Student: The target is an aminomethyltransferase from Chlorobiaceae: MKKTALSAWHEAAGAKMIDFGGFLMPVQYTGIIAEHKAVREAAGLFDVSHMGNFYVRGARALEFLQYMTTNDLAKIVDGQAQYTLMLYPDGGIVDDLIIYRVSADTFFLIVNASNCEKDFDWLSSHIGQFEGVALENHTSELSLIALQGPKSFDILARVFPGAGIDKLGSFHFIKLPFEGAEIMVARTGYTGEAGVEICLPNERAVALWSALMEAGKSDGIQPIGLGARDTLRLEMGYSLYGHEIERDVNPLEARLKWVVKLNKPNFIGKQACEQVEINPRKSVVGFSLEGRAIPRQHFKVYNSDKQEIGEVCSGTVSPTLQEPIGTASLLLDYAQPGTPIFVEIRGTMQPGAVRRLPFVHADRP

The starting minibinder is: MTFSDLTILLMLFDNGDFEAAEEYIEDNDFDIRPTLRFLIYIQGDDNSSSSSSFRSRFAGLNLDDDDDDEDAFLNYRFYY

Computed backbone of the complex, before any changes:
Amino acid sequence: MKKTALSAWHEAAGAKMIDFGGFLMPVQYTGIIAEHKAVREAAGLFDVSHMGNFYVRGARALEFLQYMTTNDLAKIVDGQAQYTLMLYPDGGIVDDLIIYRVSADTFFLIVNASNCEKDFDWLSSHIGQFEGVALENHTSELSLIALQGPKSFDILARVFPGAGIDKLGSFHFIKLPFEGAEIMVARTGYTGEAGVEICLPNERAVALWSALMEAGKSDGIQPIGLGARDTLRLEMGYSLYGHEIERDVNPLEARLKWVVKLNKPNFIGKQACEQVEINPRKSVVGFSLEGRAIPRQHFKVYNSDKQEIGEVCSGTVSPTLQEPIGTASLLLDYAQPGTPIFVEIRGTMQPGAVRRLPFVHADRP
Amino acid sequence: MTFSDLTILLMLFDNGDFEAAEEYIEDNDFDIRPTLRFLIYIQGDDNSSSSSSFRSRFAGLNLDDDDDDEDAFLNYRFYY
Repeated sequence: MKKTALSAWHEAAGAKMIDFGGFLMPVQYTGIIAEHKAVREAAGLFDVSHMGNFYVRGARALEFLQYMTTNDLAKIVDGQAQYTLMLYPDGGIVDDLIIYRVSADTFFLIVNASNCEKDFDWLSSHIGQFEGVALENHTSELSLIALQGPKSFDILARVFPGAGIDKLGSFHFIKLPFEGAEIMVARTGYTGEAGVEICLPNERAVALWSALMEAGKSDGIQPIGLGARDTLRLEMGYSLYGHEIERDVNPLEARLKWVVKLNKPNFIGKQACEQVEINPRKSVVGFSLEGRAIPRQHFKVYNSDKQEIGEVCSGTVSPTLQEPIGTASLLLDYAQPGTPIFVEIRGTMQPGAVRRLPFVHADRP
Repeated sequence: MTFSDLTILLMLFDNGDFEAAEEYIEDNDFDIRPTLRFLIYIQGDDNSSSSSSFRSRFAGLNLDDDDDDEDAFLNYRFYY
């Protein structure tokens, strides 16, 4: 079983550790609901070092990544990051990922933990068409730490005074020195809150984590397990590979059309996406249930006439809203907010309605 | 049992919704004793009201037996 550079810290802090996809990871420290609320109201610190970390380098690196991904990487400059997808030729999703433009010929990629080997192999199988481009897997050498919540930038200013982190735009990053190493600080997250994600060498992970915990103590910073990470992202309606998006899902039917730039002349899956654009059949929507029954992935969704209209992608109990929520893939005619739906749970039709995503912060300017 | 199941059960226990947790366990055909022992392990030995209520409600199931439950927990791998 693999361990992150922070594993010993998690155990010493009293985290409950589980085998998560072959990694020894914290599910919780104080409890999922308390940790979730700490992120929404103060700050939370996440170890996400189990995710994959790649570099793509070379004079044709941009050309290669433009072919391999759906978004338009030419629209970002040095110090910017971009959310994107890799597709199969049939339009199914290989993975979602973030690409960071370090320079004109150097890109950093963060990929999902469960897809690390698949993504590396997929990229490797196509890189030979692009002479001089190198793909490097740094996953075993790098750590990833997320600091998320309304107090995050105050905490960062205490650890990195004068670094200008508070001036970072969304999906922008800077490089900073930290204890003789270089770290990469990006204004990105998976919570909907203000915050950053920080990439750094394994050898500095405990030092930075401890510095952030100490600097945030007066603000109520908490370490956050994987349990609250899932409830936080679902409240925002963020995609999770294997749930809202997967091998047999086209992004135009998963609320990710904005990530697919069909005006790009050539990328894997473009023709399949052009076909779906002509006649999309379904979409991913948010929903809530009226009672206390909890929706789960793969539960069937019905209309008022008891006709099957779709399937649940993700479900939970929202700690913020204190109600059952989820996402579902529904036939397009039933995807409008306010549409009555019924989720079959253990033989009972549980009433609910389609909701706008995100479930929280919907009225924020 | 998936990671989503674990997350839901942990939140139900944290809220003291033990009837809902029992129904969830039964409806998904999880083995009641190993599942409750695993949840007790995850919740820990703290003196929180949730932990105390949980132990009191399930005392009749002999969840304090010191056998193999930790080995079962260590062999269980969670996925999303």

Tutor: Every structure and effect we discuss comes from a computer prediction of the interface, not from a measurement.

Student: Should I expect Y79K to leave binding to the target intact, or change it?

Tutor: Leave it intact, the prediction says. The binder's loop residue Y79 rests against the target's G21, whereas lysine only grazes the target's F20. A few contacts elsewhere also go, but the aromatic ring seems dispensable. The template, our best design so far, stays the same.

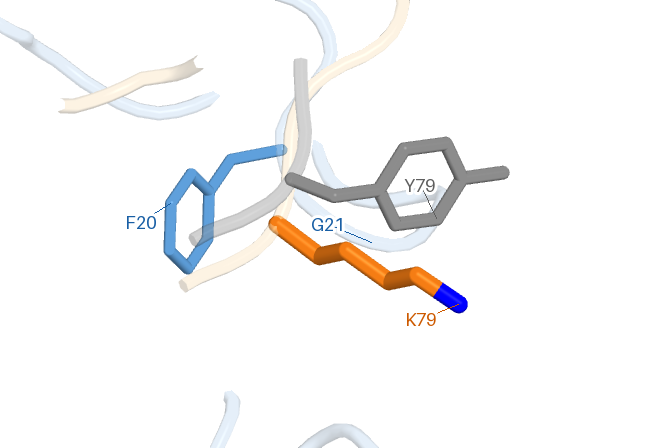
Y79K beside the target's F20 and G21, with the old side chain gray, the new one orange and target residues blue. Only one of the repeated predictions is pictured each time, with dashes for its possible hydrogen bonds; the discussion ignores those that don't recur across predictions.

Student: Is predicted binding gained or reduced with L12F?

Tutor: Neither; it's essentially unchanged. Leucine and phenylalanine both lie against the target's I294 from the binder's first helix. The larger hydrophobic side chain apparently fits but finds no additional partner, and L12 stays.

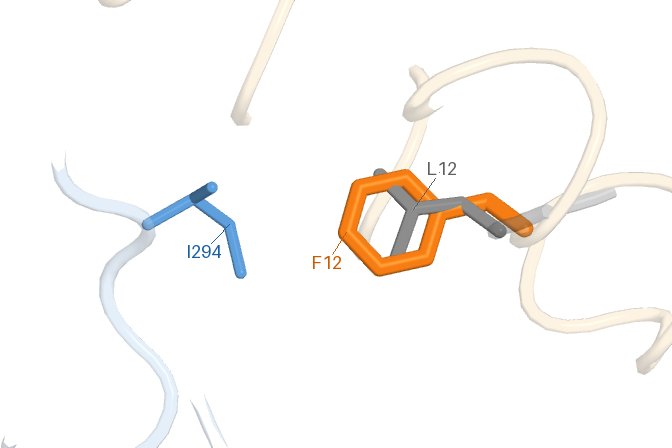
L12F next to the target's I294.

Student: What is the expected affinity change for the D14I/D27Q/Y76H variant?

Tutor: A decrease, so the template stands. In the binder's second helix, Q27 still touches the target's R346 but lacks the charge for aspartate's salt bridge. Position 14 trades a glancing contact with the target's I33 for packing on G31, and position 76 only brushes the target's D19 either way. The lost salt bridge is a plausible cause, though no mutation is isolated.

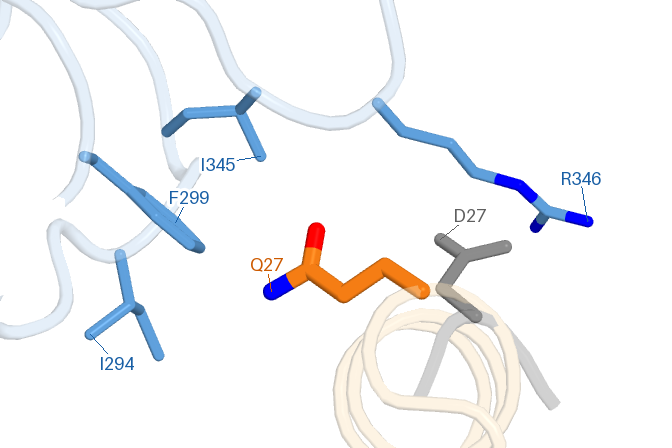
D27Q with the target's I294, F299, I345 and R346.

Student: Quick sanity check on D14E: gain, loss, or wash?

Tutor: A predicted gain. Aspartate in the binder's first helix hardly reaches the target's I33. Glutamate, one carbon longer, packs against the target's G31 and I33 and hydrogen-bonds to the backbone of I32, I33 and A34. Those three begin a helix, where exposed backbone NH groups suit a carboxylate. The charge is unchanged, so reach is the likely explanation. D14E joins the template.

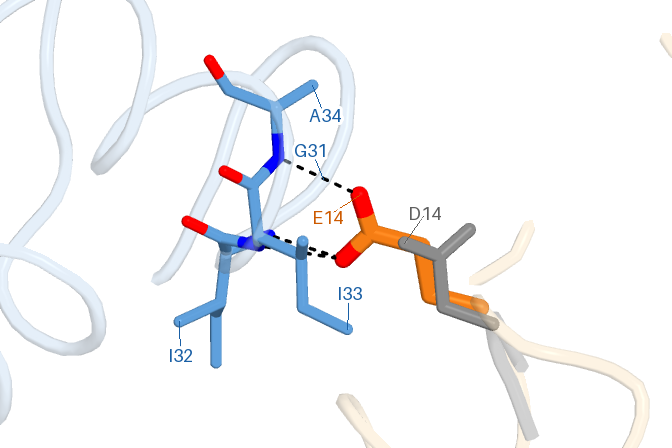
D14E beside the target's G31, I32, I33 and A34.

Student: Should I expect D5S/L10M/R77S to leave binding intact, or change it?

Tutor: Change it, much for the worse in the prediction. The serines remove two salt bridges, from the binder's D5 to the target's R296 and from the binder's R77 to the target's D19, along with the packing around them. M10 keeps leucine's contacts with the target's V27 and I32 and adds Q28. I suspect the lost charge pairs, but cannot divide the blame. None of these is kept.

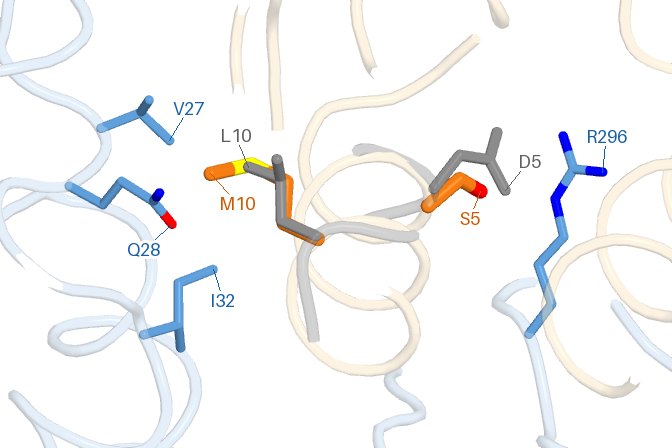
L10M and D5S with the target's V27, Q28, I32 and R296.

Student: Is modelled binding gained or reduced with M11V/R77P/Y79S?

Tutor: Neither; it's about the same, and the template stays. In the binder's first helix, V11 keeps methionine's contacts with the target's I32 and I33 and swaps T231 for V317. P77 gives up the salt bridge to the target's D19, and S79 the packing on its G21. That bridge is therefore expendable here, which hints that the previous step's drop involved more than losing R77.

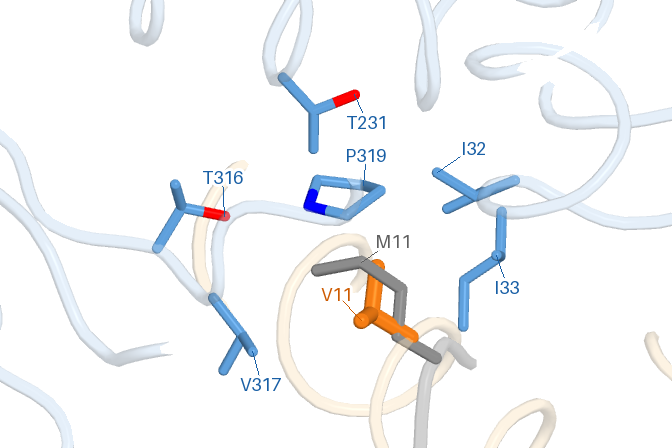
M11V among the target's I32, I33, T231, T316, V317 and P319.

Student: What is the expected affinity change for F3L/L6I/M11R?

Tutor: A large decrease, and the template is retained. The model cannot place this binder with confidence, so there are no new contacts to read. In the template's first helix, F3 sits among the target's I18, F20, V27, L226 and G227, L6 touches I18, and M11 meets I32, I33 and T231. Shrinking F3 or pushing a charge against those isoleucines could be costly, but either explanation is an inference.

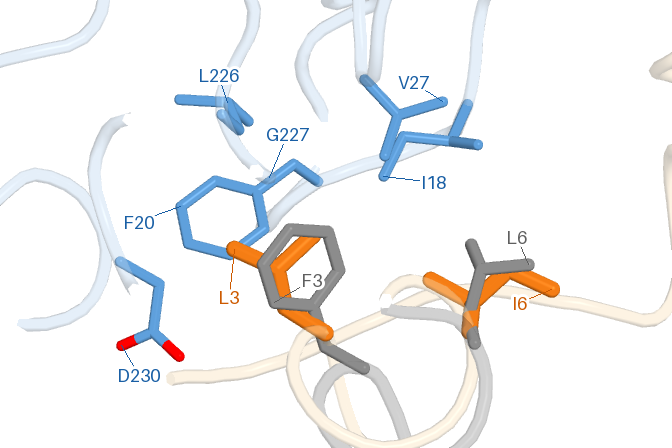
F3L and L6I with the target's I18, F20, V27, L226, G227 and D230.

Student: Quick check on D46S: gain, loss, or wash?

Tutor: A wash, as computed. Neither side chain at this binder loop position makes lasting contact with the target, which fits the lack of effect. The template is unchanged.

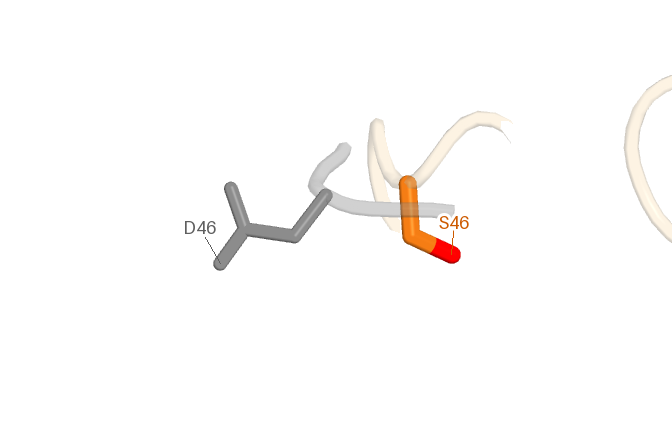
D46S, with no target residue near enough to draw.

Student: Should I expect T7V/M11V/D46S to leave binding intact, or change it?

Tutor: Change it for the better, by prediction, and all three enter the template. In the binder's first helix, V7 touches the target's I32 and G227 as threonine did, but with a methyl replacing the hydroxyl, which should suit that nonpolar patch. V11 again exchanges the target's T231 for V317, and S46 stays off the interface. Elsewhere, the binder's N15 meets the target's I33, its Y24 meets I294, and its D29 forms a salt bridge with R346. T7V is a tempting explanation, since the other two appeared in neutral steps, but it is not tested alone.

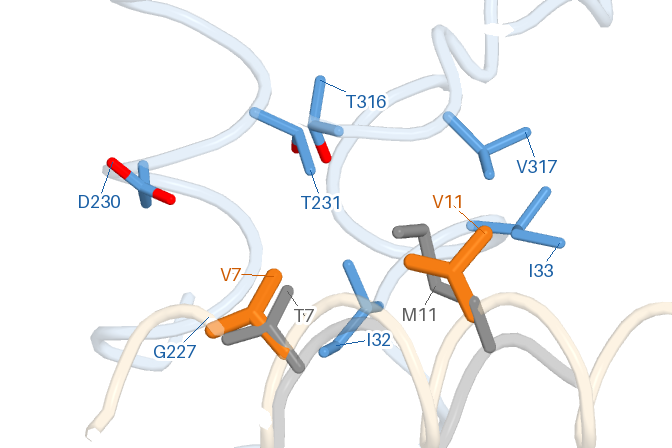
M11V and T7V with the target's I32, I33, G227, D230, T231, T316 and V317.

Student: Is predicted binding gained or reduced with I8H?

Tutor: Reduced. The binder's I8 packs against the target's I294 and T316, while histidine keeps only I294. Along the same helix, F3 and V7 lose the target's G227 and V11 loses V317, although L6 and L10 pick up contacts. The flat, more polar ring probably shifts how the helix sits. I8 stays.

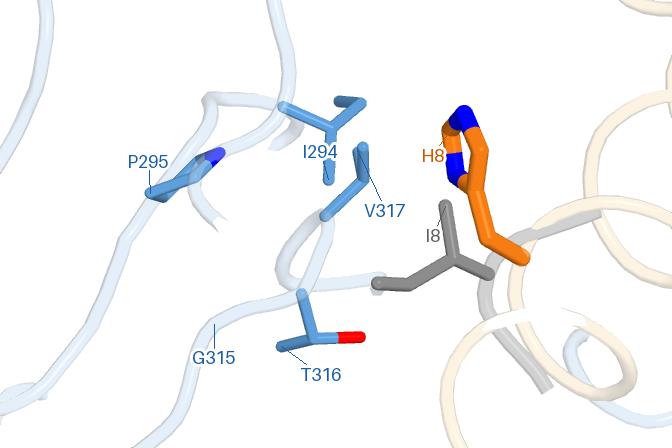
I8H near the target's I294, P295, G315, T316 and V317.

Student: What is the expected affinity change for L74R?

Tutor: None to speak of. This binder loop position has no persistent target contact with either side chain. The salt bridge to the target's R346 passes from the binder's D29 to its E26, apparently an even trade. The template keeps L74.

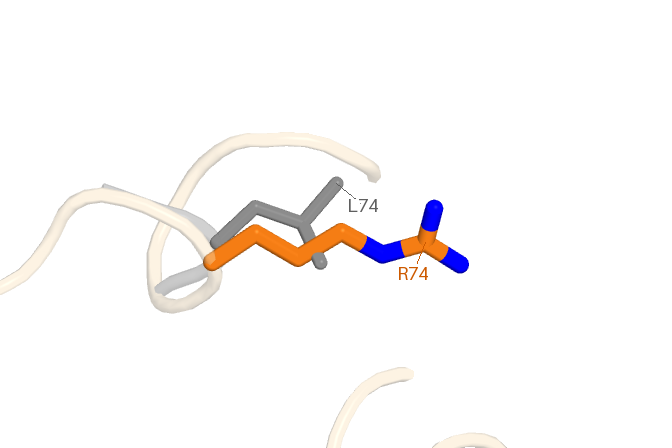
L74R, with no target residue within drawing range.

Student: And F3W/D27Y/Y41D: gain, loss, or wash?

Tutor: A predicted loss, so none carries forward. W3 touches the same target residues as phenylalanine, but the binder's neighboring V7 loses the target's I32 and G227, perhaps because the bulkier ring props the helix away. Y27 retains the target's R346 but loses I345. In the third helix, D41 gains a backbone hydrogen bond to the target's K16, which tyrosine only skimmed. The individual effects cannot be separated.

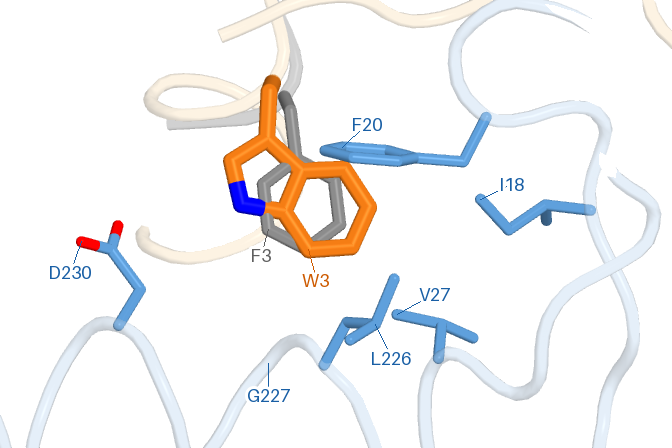
F3W among the target's I18, F20, V27, L226, G227 and D230.

Student: Should I expect N47H to leave binding intact, or change it?

Tutor: Leave it intact, according to the model. Neither residue in this binder loop steadily engages the target. The binder's D29 loses its salt bridge to the target's R346 without evident cost, and the template stays.

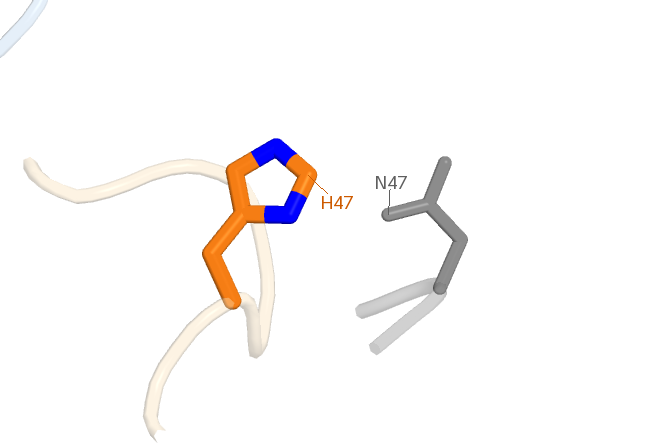
N47H, with the old binder overlaid on the new pose and no target residue close enough to draw.

Student: Is computed binding gained or reduced with Y79E?

Tutor: Neither; it's about level, so Y79 remains. Glutamate only brushes the target's G21, where tyrosine packed. With both charges tolerated, this binder position seems to contribute little.

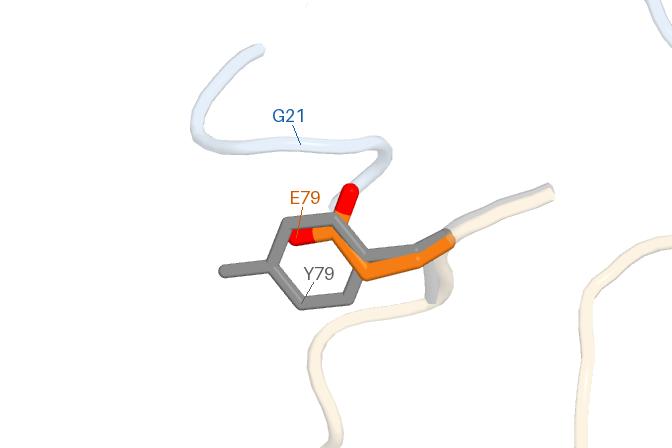
Y79E beside the target's G21.

Student: Which design comes out best overall?

Tutor: The one carrying T7V/M11V/D14E/D46S, with a confidently modelled interface and better predicted binding than the start: MTFSDLVILLVLFENGDFEAAEEYIEDNDFDIRPTLRFLIYIQGDSNSSSSSSFRSRFAGLNLDDDDDDEDAFLNYRFYY

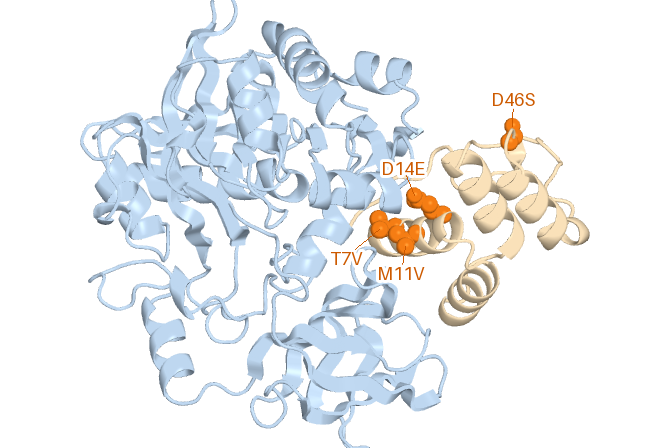
The final complex, with the target pale blue, the binder pale orange and side chains differing from the start as orange spheres.

Student: So what does this target want from a binder?

Tutor: The predictions favor a first helix with a snug hydrophobic face: F3 among the target's I18, F20, V27 and L226, valines at 7 and 11 against its I32, and I8 against its I294 and T316. The best-isolated gain is glutamate at 14, long enough to reach the backbone of the target's I32 to A34.

They also favor keeping the binder's acidic D5 and D27 near the target's R296 and R346, though that evidence comes from combined mutations. The binder's F78 and Y80 add contacts around the target's I18 to G21 but are never varied. Binder positions 12, 46, 47, 74 and 79 tolerate the substitutions tried. Avoid histidine at 8, and be wary of resizing F3, placing a charge at 11, or removing several salt bridges at once.